Researcher: The target is a STAS domain-containing protein from Nitrospirota: MEITNISNSEVTIEGHIKTIEDYQKIKQALNAIIVDGQKKITINIPQSLTMTSSVIGYLLKLVFENKIDLSIMVKDEKLLNLLDVLNLVAVFKVKKM

The starting nanobody, numbered sequentially along its chain, is: QVQLQESGGGLVQPGGSLRLSCAASGLISRILAMSWYRQAPGKERELVATTELFIPEPQYADSVKGRFTISRDNAKNTVSLQMNSLKPEDTAVYYCNLRDLPNYQVIDYWGQGTQVTVSS

Co-folded model of the target and the binder:
Amino acid sequence: MEITNISNSEVTIEGHIKTIEDYQKIKQALNAIIVDGQKKITINIPQSLTMTSSVIGYLLKLVFENKIDLSIMVKDEKLLNLLDVLNLVAVFKVKKM
Amino acid sequence: QVQLQESGGGLVQPGGSLRLSCAASGLISRILAMSWYRQAPGKERELVATTELFIPEPQYADSVKGRFTISRDNAKNTVSLQMNSLKPEDTAVYYCNLRDLPNYQVIDYWGQGTQVTVSS
Repeated sequence: MEITNISNSEVTIEGHIKTIEDYQKIKQALNAIIVDGQKKITINIPQSLTMTSSVIGYLLKLVFENKIDLSIMVKDEKLLNLLDVLNLVAVFKVKKM
Repeated sequence: QVQLQESGGGLVQPGGSLRLSCAASGLISRILAMSWYRQAPGKERELVATTELFIPEPQYADSVKGRFTISRDNAKNTVSLQMNSLKPEDTAVYYCNLRDLPNYQVIDYWGQGTQVTVSS
């Protein structure tokens, strides 16, 4: 899994979100954006079918604790359905690519 | 809230086996993961094994791969850890963890722990 900064407030997560290492990479990349002072974050997820509970919990903290305006773009229907089943589509402002 | 009851700990010789079990009860919303952690004296609590709701394959710490097997019974909200080929360095208090998602908040529940001692 690789993370590319598109701008100072937008990242693309390439590959699949499966492991503890994947979570740590995501946390590190998004924490850097927050430390830089950004209040809006866009995350593009073009391939992953899944998301770990640690990533879900971290993103929820960004929205509710850090007050980040979060938007997530997903391509795969399995990931979209995962977020929908958890009632997270509105919270993460999820859109289909 | 949620209560976790661990069982199956004890004293075993090196090379032996134990099976830990953890049963969850109470007001459970949506279980995202069930996991086993351990804490040896003077060390930080570490993840041993985890099962994720949306990830088919369990994840293991490198130190236990091939020796430990986590399994989950979703109908009974129970997770087990089969521990084979036990070594003295596996000696620790083992904790069950349940990660729940009530009301857009990820909450971790912890058991009281069960002692595993591997000694000659």

Modeller: All structures and binding effects here come from prediction, not laboratory measurement.

Researcher: The first round makes R30F and Y104R. The binder's Arg30, in CDR1, touches the target's Leu86, while Tyr104, in CDR3, meets Phe64, Asn87, Leu88 and Val91. Which way does predicted binding move?

Modeller: Downward. Phe30 touches Val85 and Leu86, but Arg104 keeps only Val91. A charged side chain probably suits that greasy patch poorly, though neither change is isolated.

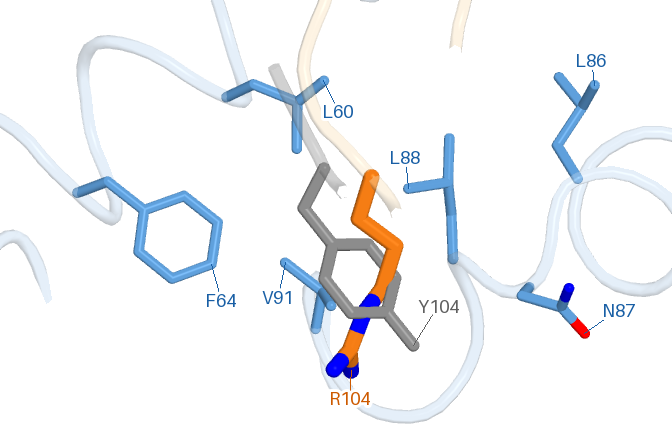
Y104R near the target's Phe64, Leu88 and Val91, with the old side chain gray, the new one orange and target residues blue. The close-ups each come from a single predicted structure, whose polar contacts are dashed; only those that persist from model to model count as bonds in the text.

Researcher: Next is R99Q. Arg99, in CDR3, hydrogen-bonds to the target's Ser53 and Ser54. How does this fare against the current lead, still the starting design?

Modeller: Far worse in the prediction, with no reliable placement on the target. The shorter, neutral glutamine may meet those serines less well.

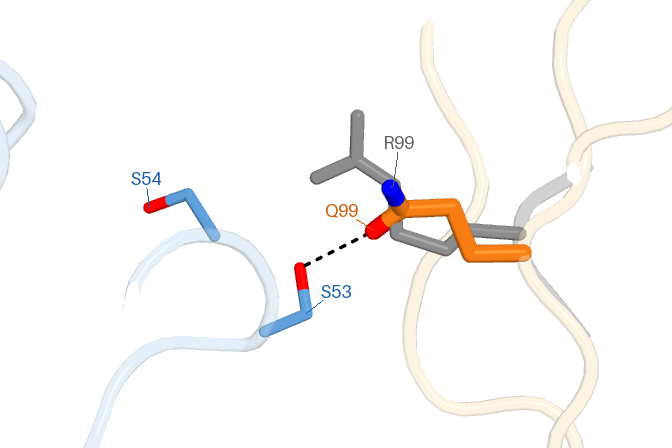
R99Q with the target's Ser53 and Ser54.

Researcher: Take A33Y, R99N, Y104H and V106M. Ala33 in CDR1 grazes the target's Ser53, Arg99 bonds to both serines, Tyr104 covers the Phe64 patch, and Val106 in CDR3 touches Gly57. Is the association less stable?

Modeller: Yes, it is predicted to be much less stable. No dependable binding arrangement emerges, so I cannot apportion the blame.

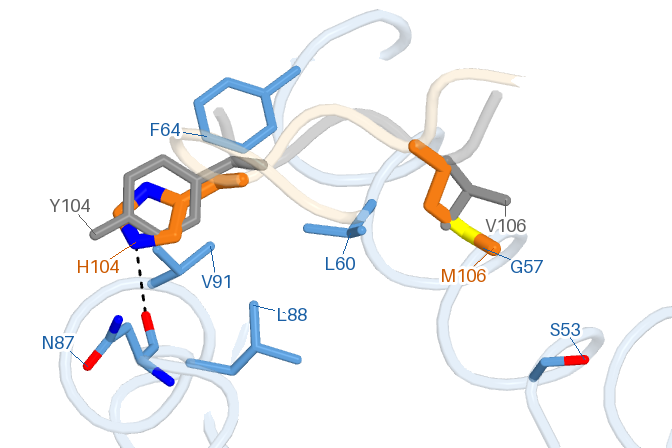
Y104H and V106M near the target's Gly57, Leu60 and Phe64.

Researcher: Is the binder worse with V106Y alone, replacing the valine that rests on the target's Gly57?

Modeller: Yes, it is expected to bind worse. Tyr106 adds Leu60, but Arg99 loses its serine hydrogen bonds, Ile55 leaves the target's Lys18, and the binder's Asp62 nears the like-charged Glu21. The bulky ring may nudge the binder out of position.

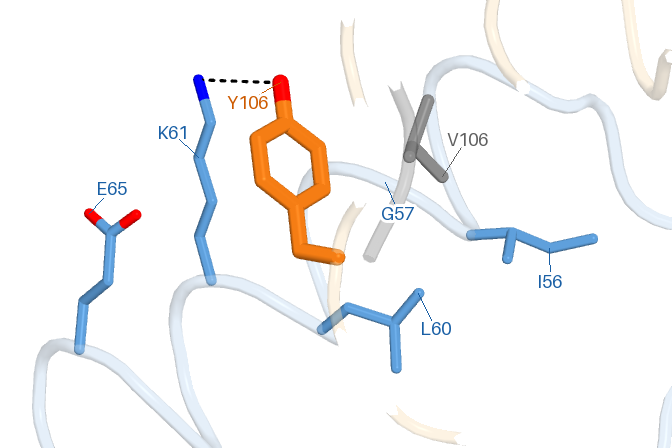
V106Y beside the target's Ile56, Gly57 and Leu60.

Researcher: Now L53V in CDR2, with N103R, Y104F and D108E in CDR3. Of the old residues, only Tyr104 steadily touches the target, around Phe64. Where does binding go?

Modeller: Upward, by prediction, making this the current lead. Phe104 touches Leu60, Phe64, Leu88 and Val91, while the other new residues make no lasting contact. Ile55 loses Lys18, and Arg99 its bond to Ser54. Phenylalanine suits a hydrophobic patch, but no single change can take the credit.

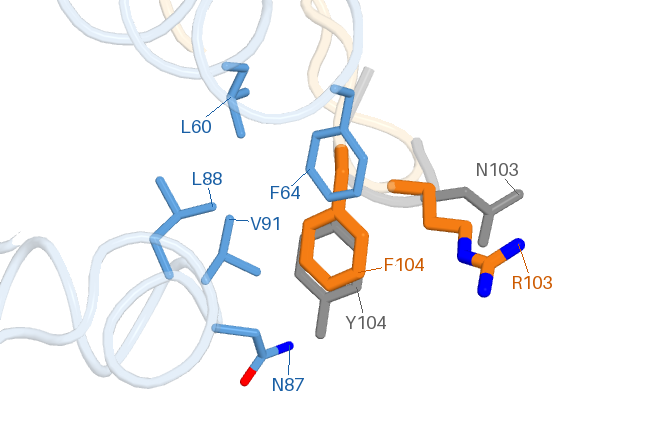
Y104F and N103R with the target's Leu60, Phe64, Leu88 and Val91.

Researcher: F104Y restores the hydroxyl to the ring lying on those hydrophobic residues. How does it compare?

Modeller: About equally in the model, so Phe104 stays. Tyr104 touches the same residues, and the binder's Gln59 picks up Thr19. Either ring apparently serves, suggesting that the previous gain involves the other changes, in ways the contacts don't explain.

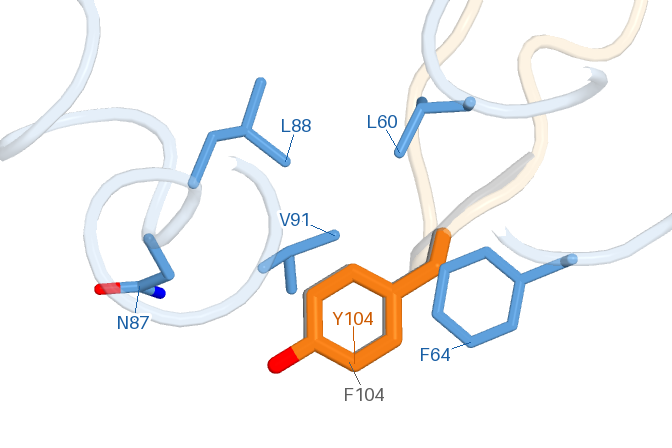
F104Y against the target's Leu60, Phe64, Leu88 and Val91.

Researcher: In the current lead, Arg99 hydrogen-bonds to the target's Ser53. Does R99L destabilize the complex?

Modeller: Yes, the predicted loss is large. Leu99 touches Ser53 but cannot hydrogen-bond to it. The binder shifts: Arg30 loses Leu86 and its bond to the Val85 backbone, Leu32 leaves Ser53, and Asp62 approaches Glu21. Contacts gained with the target's Ile20 and Tyr23 don't compensate. A polar link here probably helps anchor the binder.

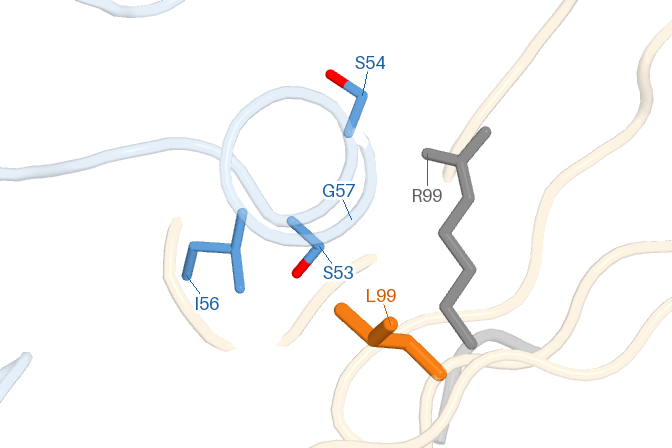
R99L near the target's Ser53 and Ser54.

Researcher: Leu32, in CDR1, touches the target's Ser53 and Leu86. Does L32F give a poorer binder?

Modeller: Yes, far poorer by prediction, and its position on the target becomes uncertain. The ring may be too bulky for the space leucine fills.

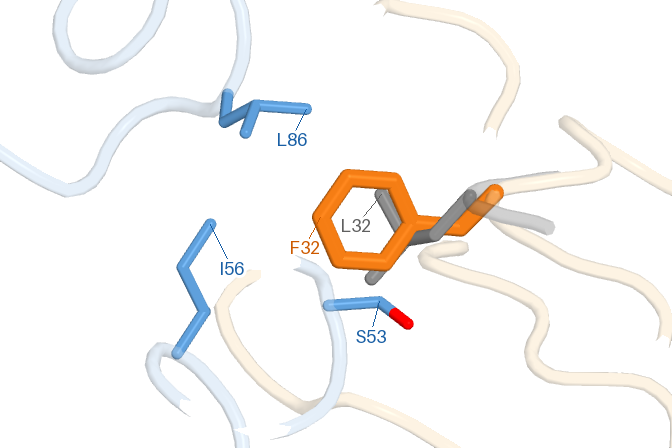
L32F with the target's Ser53, Ile56 and Leu86.

Researcher: Glu52, in CDR2, lies against the target's Thr52 and hydrogen-bonds to both the backbone and side chain of Ser53. Which direction does binding take with E52S?

Modeller: Sharply downward in the prediction, with no trustworthy docking. Serine probably lacks the reach and the carboxylate needed to hold Ser53 that way.

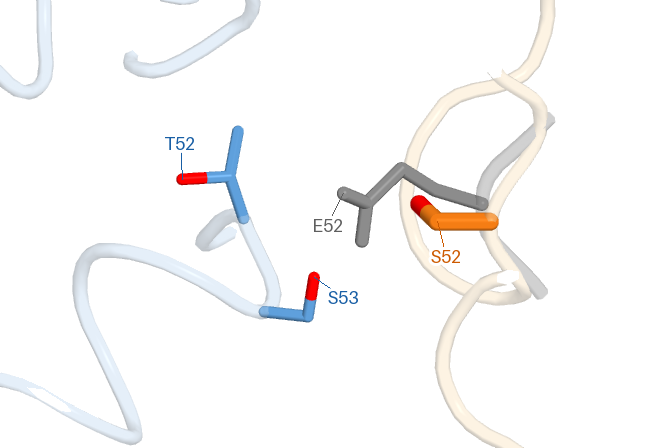
E52S, laid onto the earlier design's pose, with the target's Thr52 and Ser53.

Researcher: This round pairs F54Y with P102V. Phe54, in CDR2, contacts the target's Leu82 and Leu86, while Pro102, in CDR3, has no regular partner. How does the pair fare?

Modeller: Better, as modelled, and both changes join the current lead. Tyr54 keeps those leucines, Val102 makes no consistent contact, and Arg99 now also nestles against Ser53. Removing proline might let the loop settle differently, but the changes aren't separated.

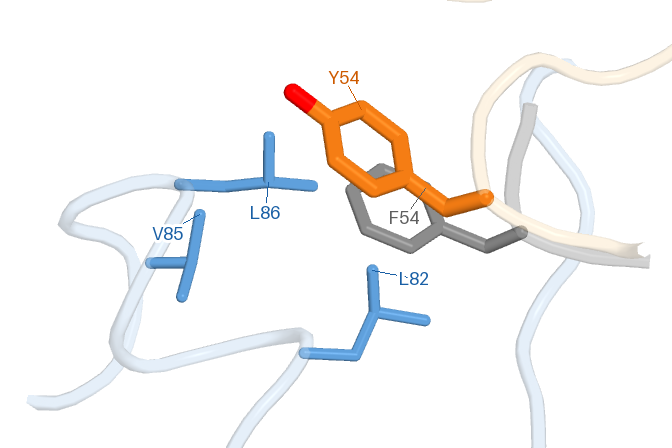
F54Y beside the target's Leu82, Val85 and Leu86.

Researcher: Consider E52S, R99Y, L101I and F104L. Glu52 and Arg99 bond to the target's Ser53, Leu101 in CDR3 touches Leu86, and Phe104 covers Phe64, Leu88 and Val91. Does stability fall?

Modeller: Yes, predicted stability falls steeply, and the binder finds no convincing placement. E52S was already damaging alone, so this says little about the others.

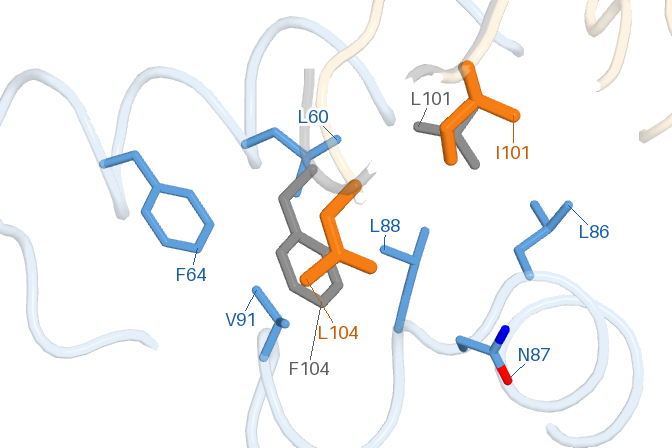
F104L and L101I, laid onto the earlier design's pose, near the target's Phe64, Leu86 and Leu88.

Researcher: Ile55, in CDR2, touches the target's Thr50 and Thr52, and Arg99 bonds to Ser53. Is binding worse after I55F and R99F?

Modeller: Yes, it is computed to be far worse. Phe55 trades Thr52 for Lys18. Phe99 lies against Ser53 and Ser54 without hydrogen-bonding, which echoes leucine there and plausibly contributes.

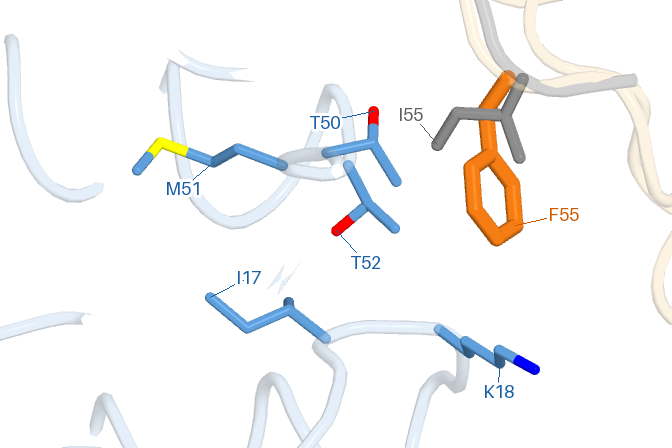
I55F among the target's Lys18, Thr50 and Thr52.

Researcher: What about E52L, Y54I, I55N and F104V? The old residues meet the target's Ser53, Leu82 and Leu86, the threonines, and the Phe64 patch, respectively. Which way does binding move?

Modeller: Far downward, the model suggests, leaving no clear binding position. Leu52 cannot make glutamate's hydrogen bonds and two aromatic rings disappear, so several causes are plausible.

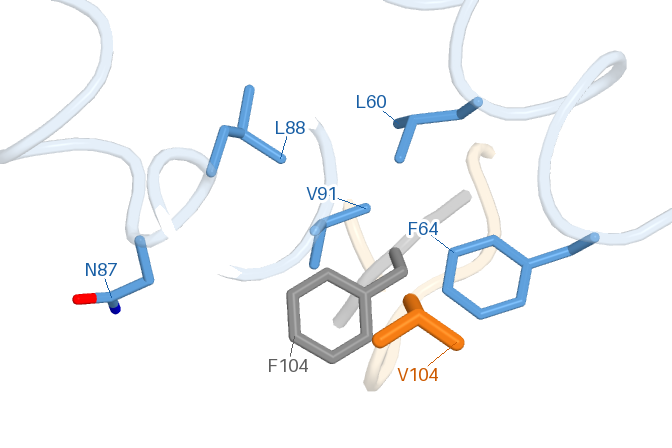
F104V near the target's Phe64, Leu88 and Val91.

Researcher: Next come I55L, R99Q, L101F and F104I. Ile55 touches the target's threonines, Arg99 bonds to Ser53, Leu101 meets Leu86, and Phe104 covers the Phe64 patch. How does this compare with the current lead?

Modeller: It is predicted to fare much worse. Leu55 loses Thr52 and Ile104 loses Leu88, which Phe101 picks up. Gln99 still bonds to Ser53, so that bond alone does not seem to secure a good interface.

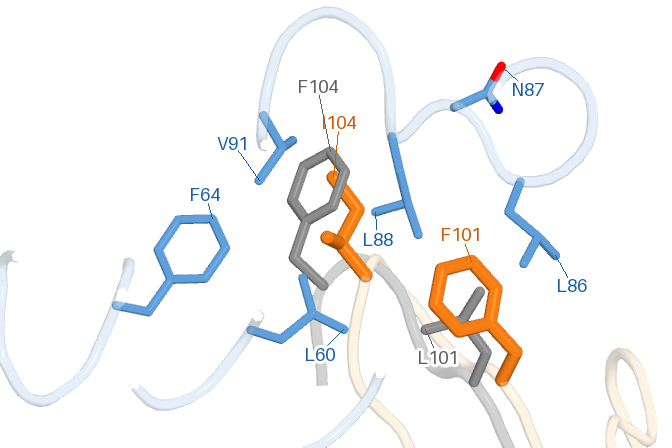
F104I and L101F with the target's Phe64, Leu86, Leu88 and Val91.

Researcher: L32I reshapes the side chain between the target's Ser53 and Leu86. Is the association less stable?

Modeller: Yes, it is expected to weaken. Ile32 keeps Ser53 but loses Leu86. Branching closer to the backbone probably denies it leucine's fit.

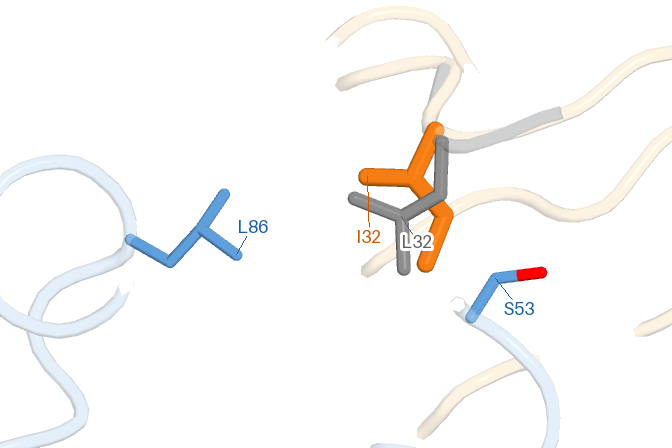
L32I with the target's Ser53 and Leu86.

Researcher: L32V and R99K replace that same leucine and the arginine bonded to the target's Ser53. Is this a worse binder?

Modeller: Yes, according to the prediction. Val32 also misses Leu86, and Lys99 only brushes Ser53 and Ser54, although Tyr54 gains Val85. Positive charge alone apparently doesn't preserve the serine contact, and either change could contribute.

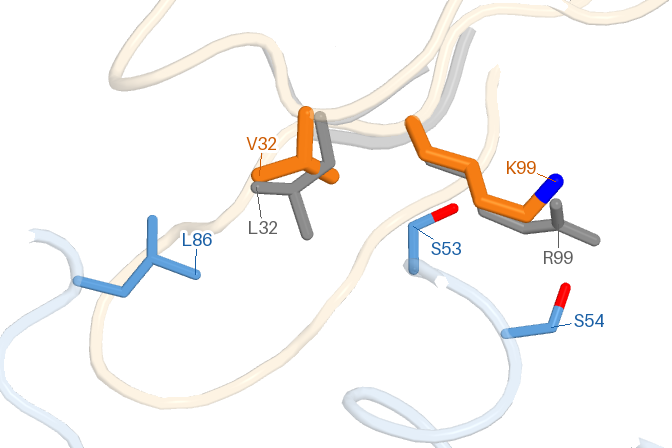
L32V and R99K near the target's Ser53, Ser54 and Leu86.

Researcher: Arg99 bonds to the target's Ser53 and rests against Ser53 and Ser54. Where does R99H take binding?

Modeller: Upward in the prediction, so it becomes the current lead. His99 keeps the bond and close contact with Ser53 but loses Ser54. Its rigid ring may position a hydrogen-bonding group better than flexible arginine, glutamine or lysine, though contacts alone don't explain the gain.

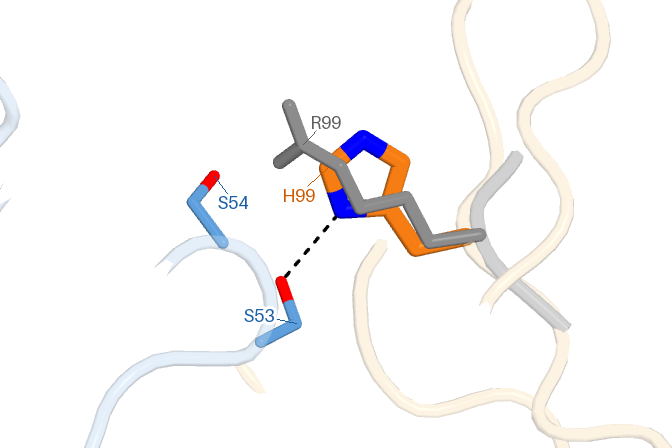
R99H beside the target's Ser53 and Ser54.

Researcher: Now R30H, L32F, Y54D and I55V. Arg30 bonds to the target's Val85 backbone and, like Leu32 and Tyr54, touches Leu86, while Ile55 meets the threonines. How does this fare?

Modeller: Far worse, as computed, with no credible arrangement of the complex. L32F was harmful alone, and Asp54 would probably put a charge against hydrophobic leucines.

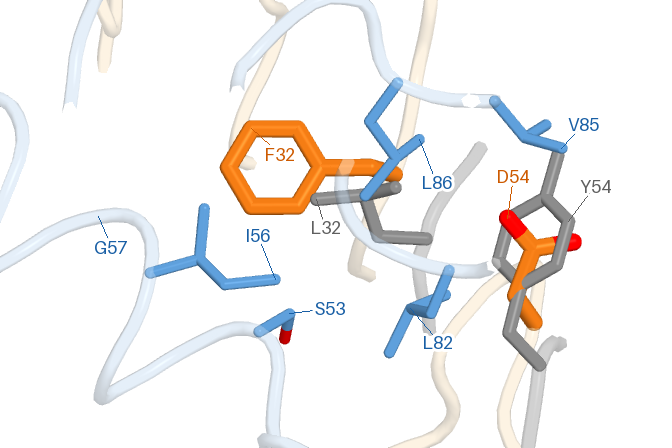
L32F and Y54D near the target's Ser53, Leu82 and Leu86.

Researcher: Which design comes out best overall?

Modeller: The one carrying L53V, F54Y, R99H, P102V, N103R, Y104F and D108E. It has a confidently modelled interface and is predicted to bind far better than the start.

Its sequence is: QVQLQESGGGLVQPGGSLRLSCAASGLISRILAMSWYRQAPGKERELVATTEVYIPEPQYADSVKGRFTISRDNAKNTVSLQMNSLKPEDTAVYYCNLHDLVRFQVIEYWGQGTQVTVSS

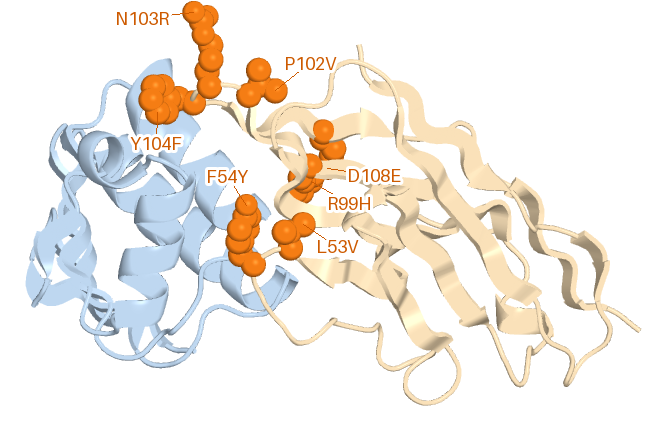
The whole final complex, with the target pale blue, the binder pale orange and side chains that differ from the start as orange spheres.

Researcher: What does this target want from a binder?

Modeller: The predictions favor a polar grip on the target's Ser53, from the binder's Glu52 and from histidine, or less favorably arginine, at position 99.

Hydrophobic contacts surround that grip. Leu32 bridges the target's Ser53 and Leu86, and Tyr54, Leu101 and Arg30 also meet Leu86, with Arg30 bonding to the Val85 backbone. Phenylalanine or tyrosine at 104 covers the target's Leu60, Phe64, Leu88 and Val91. Compact Val106 fits against Ile56 and Gly57, Ile55 meets Thr50 and Thr52, and framework Leu47 touches Ile20.

The predictions argue against serine at 52, glutamine or a nonpolar residue at 99, a bulky ring at 32 or 106, and branching near the backbone at 32. Losing the ring at 104 also looks unfavorable, though that evidence comes only from combined changes.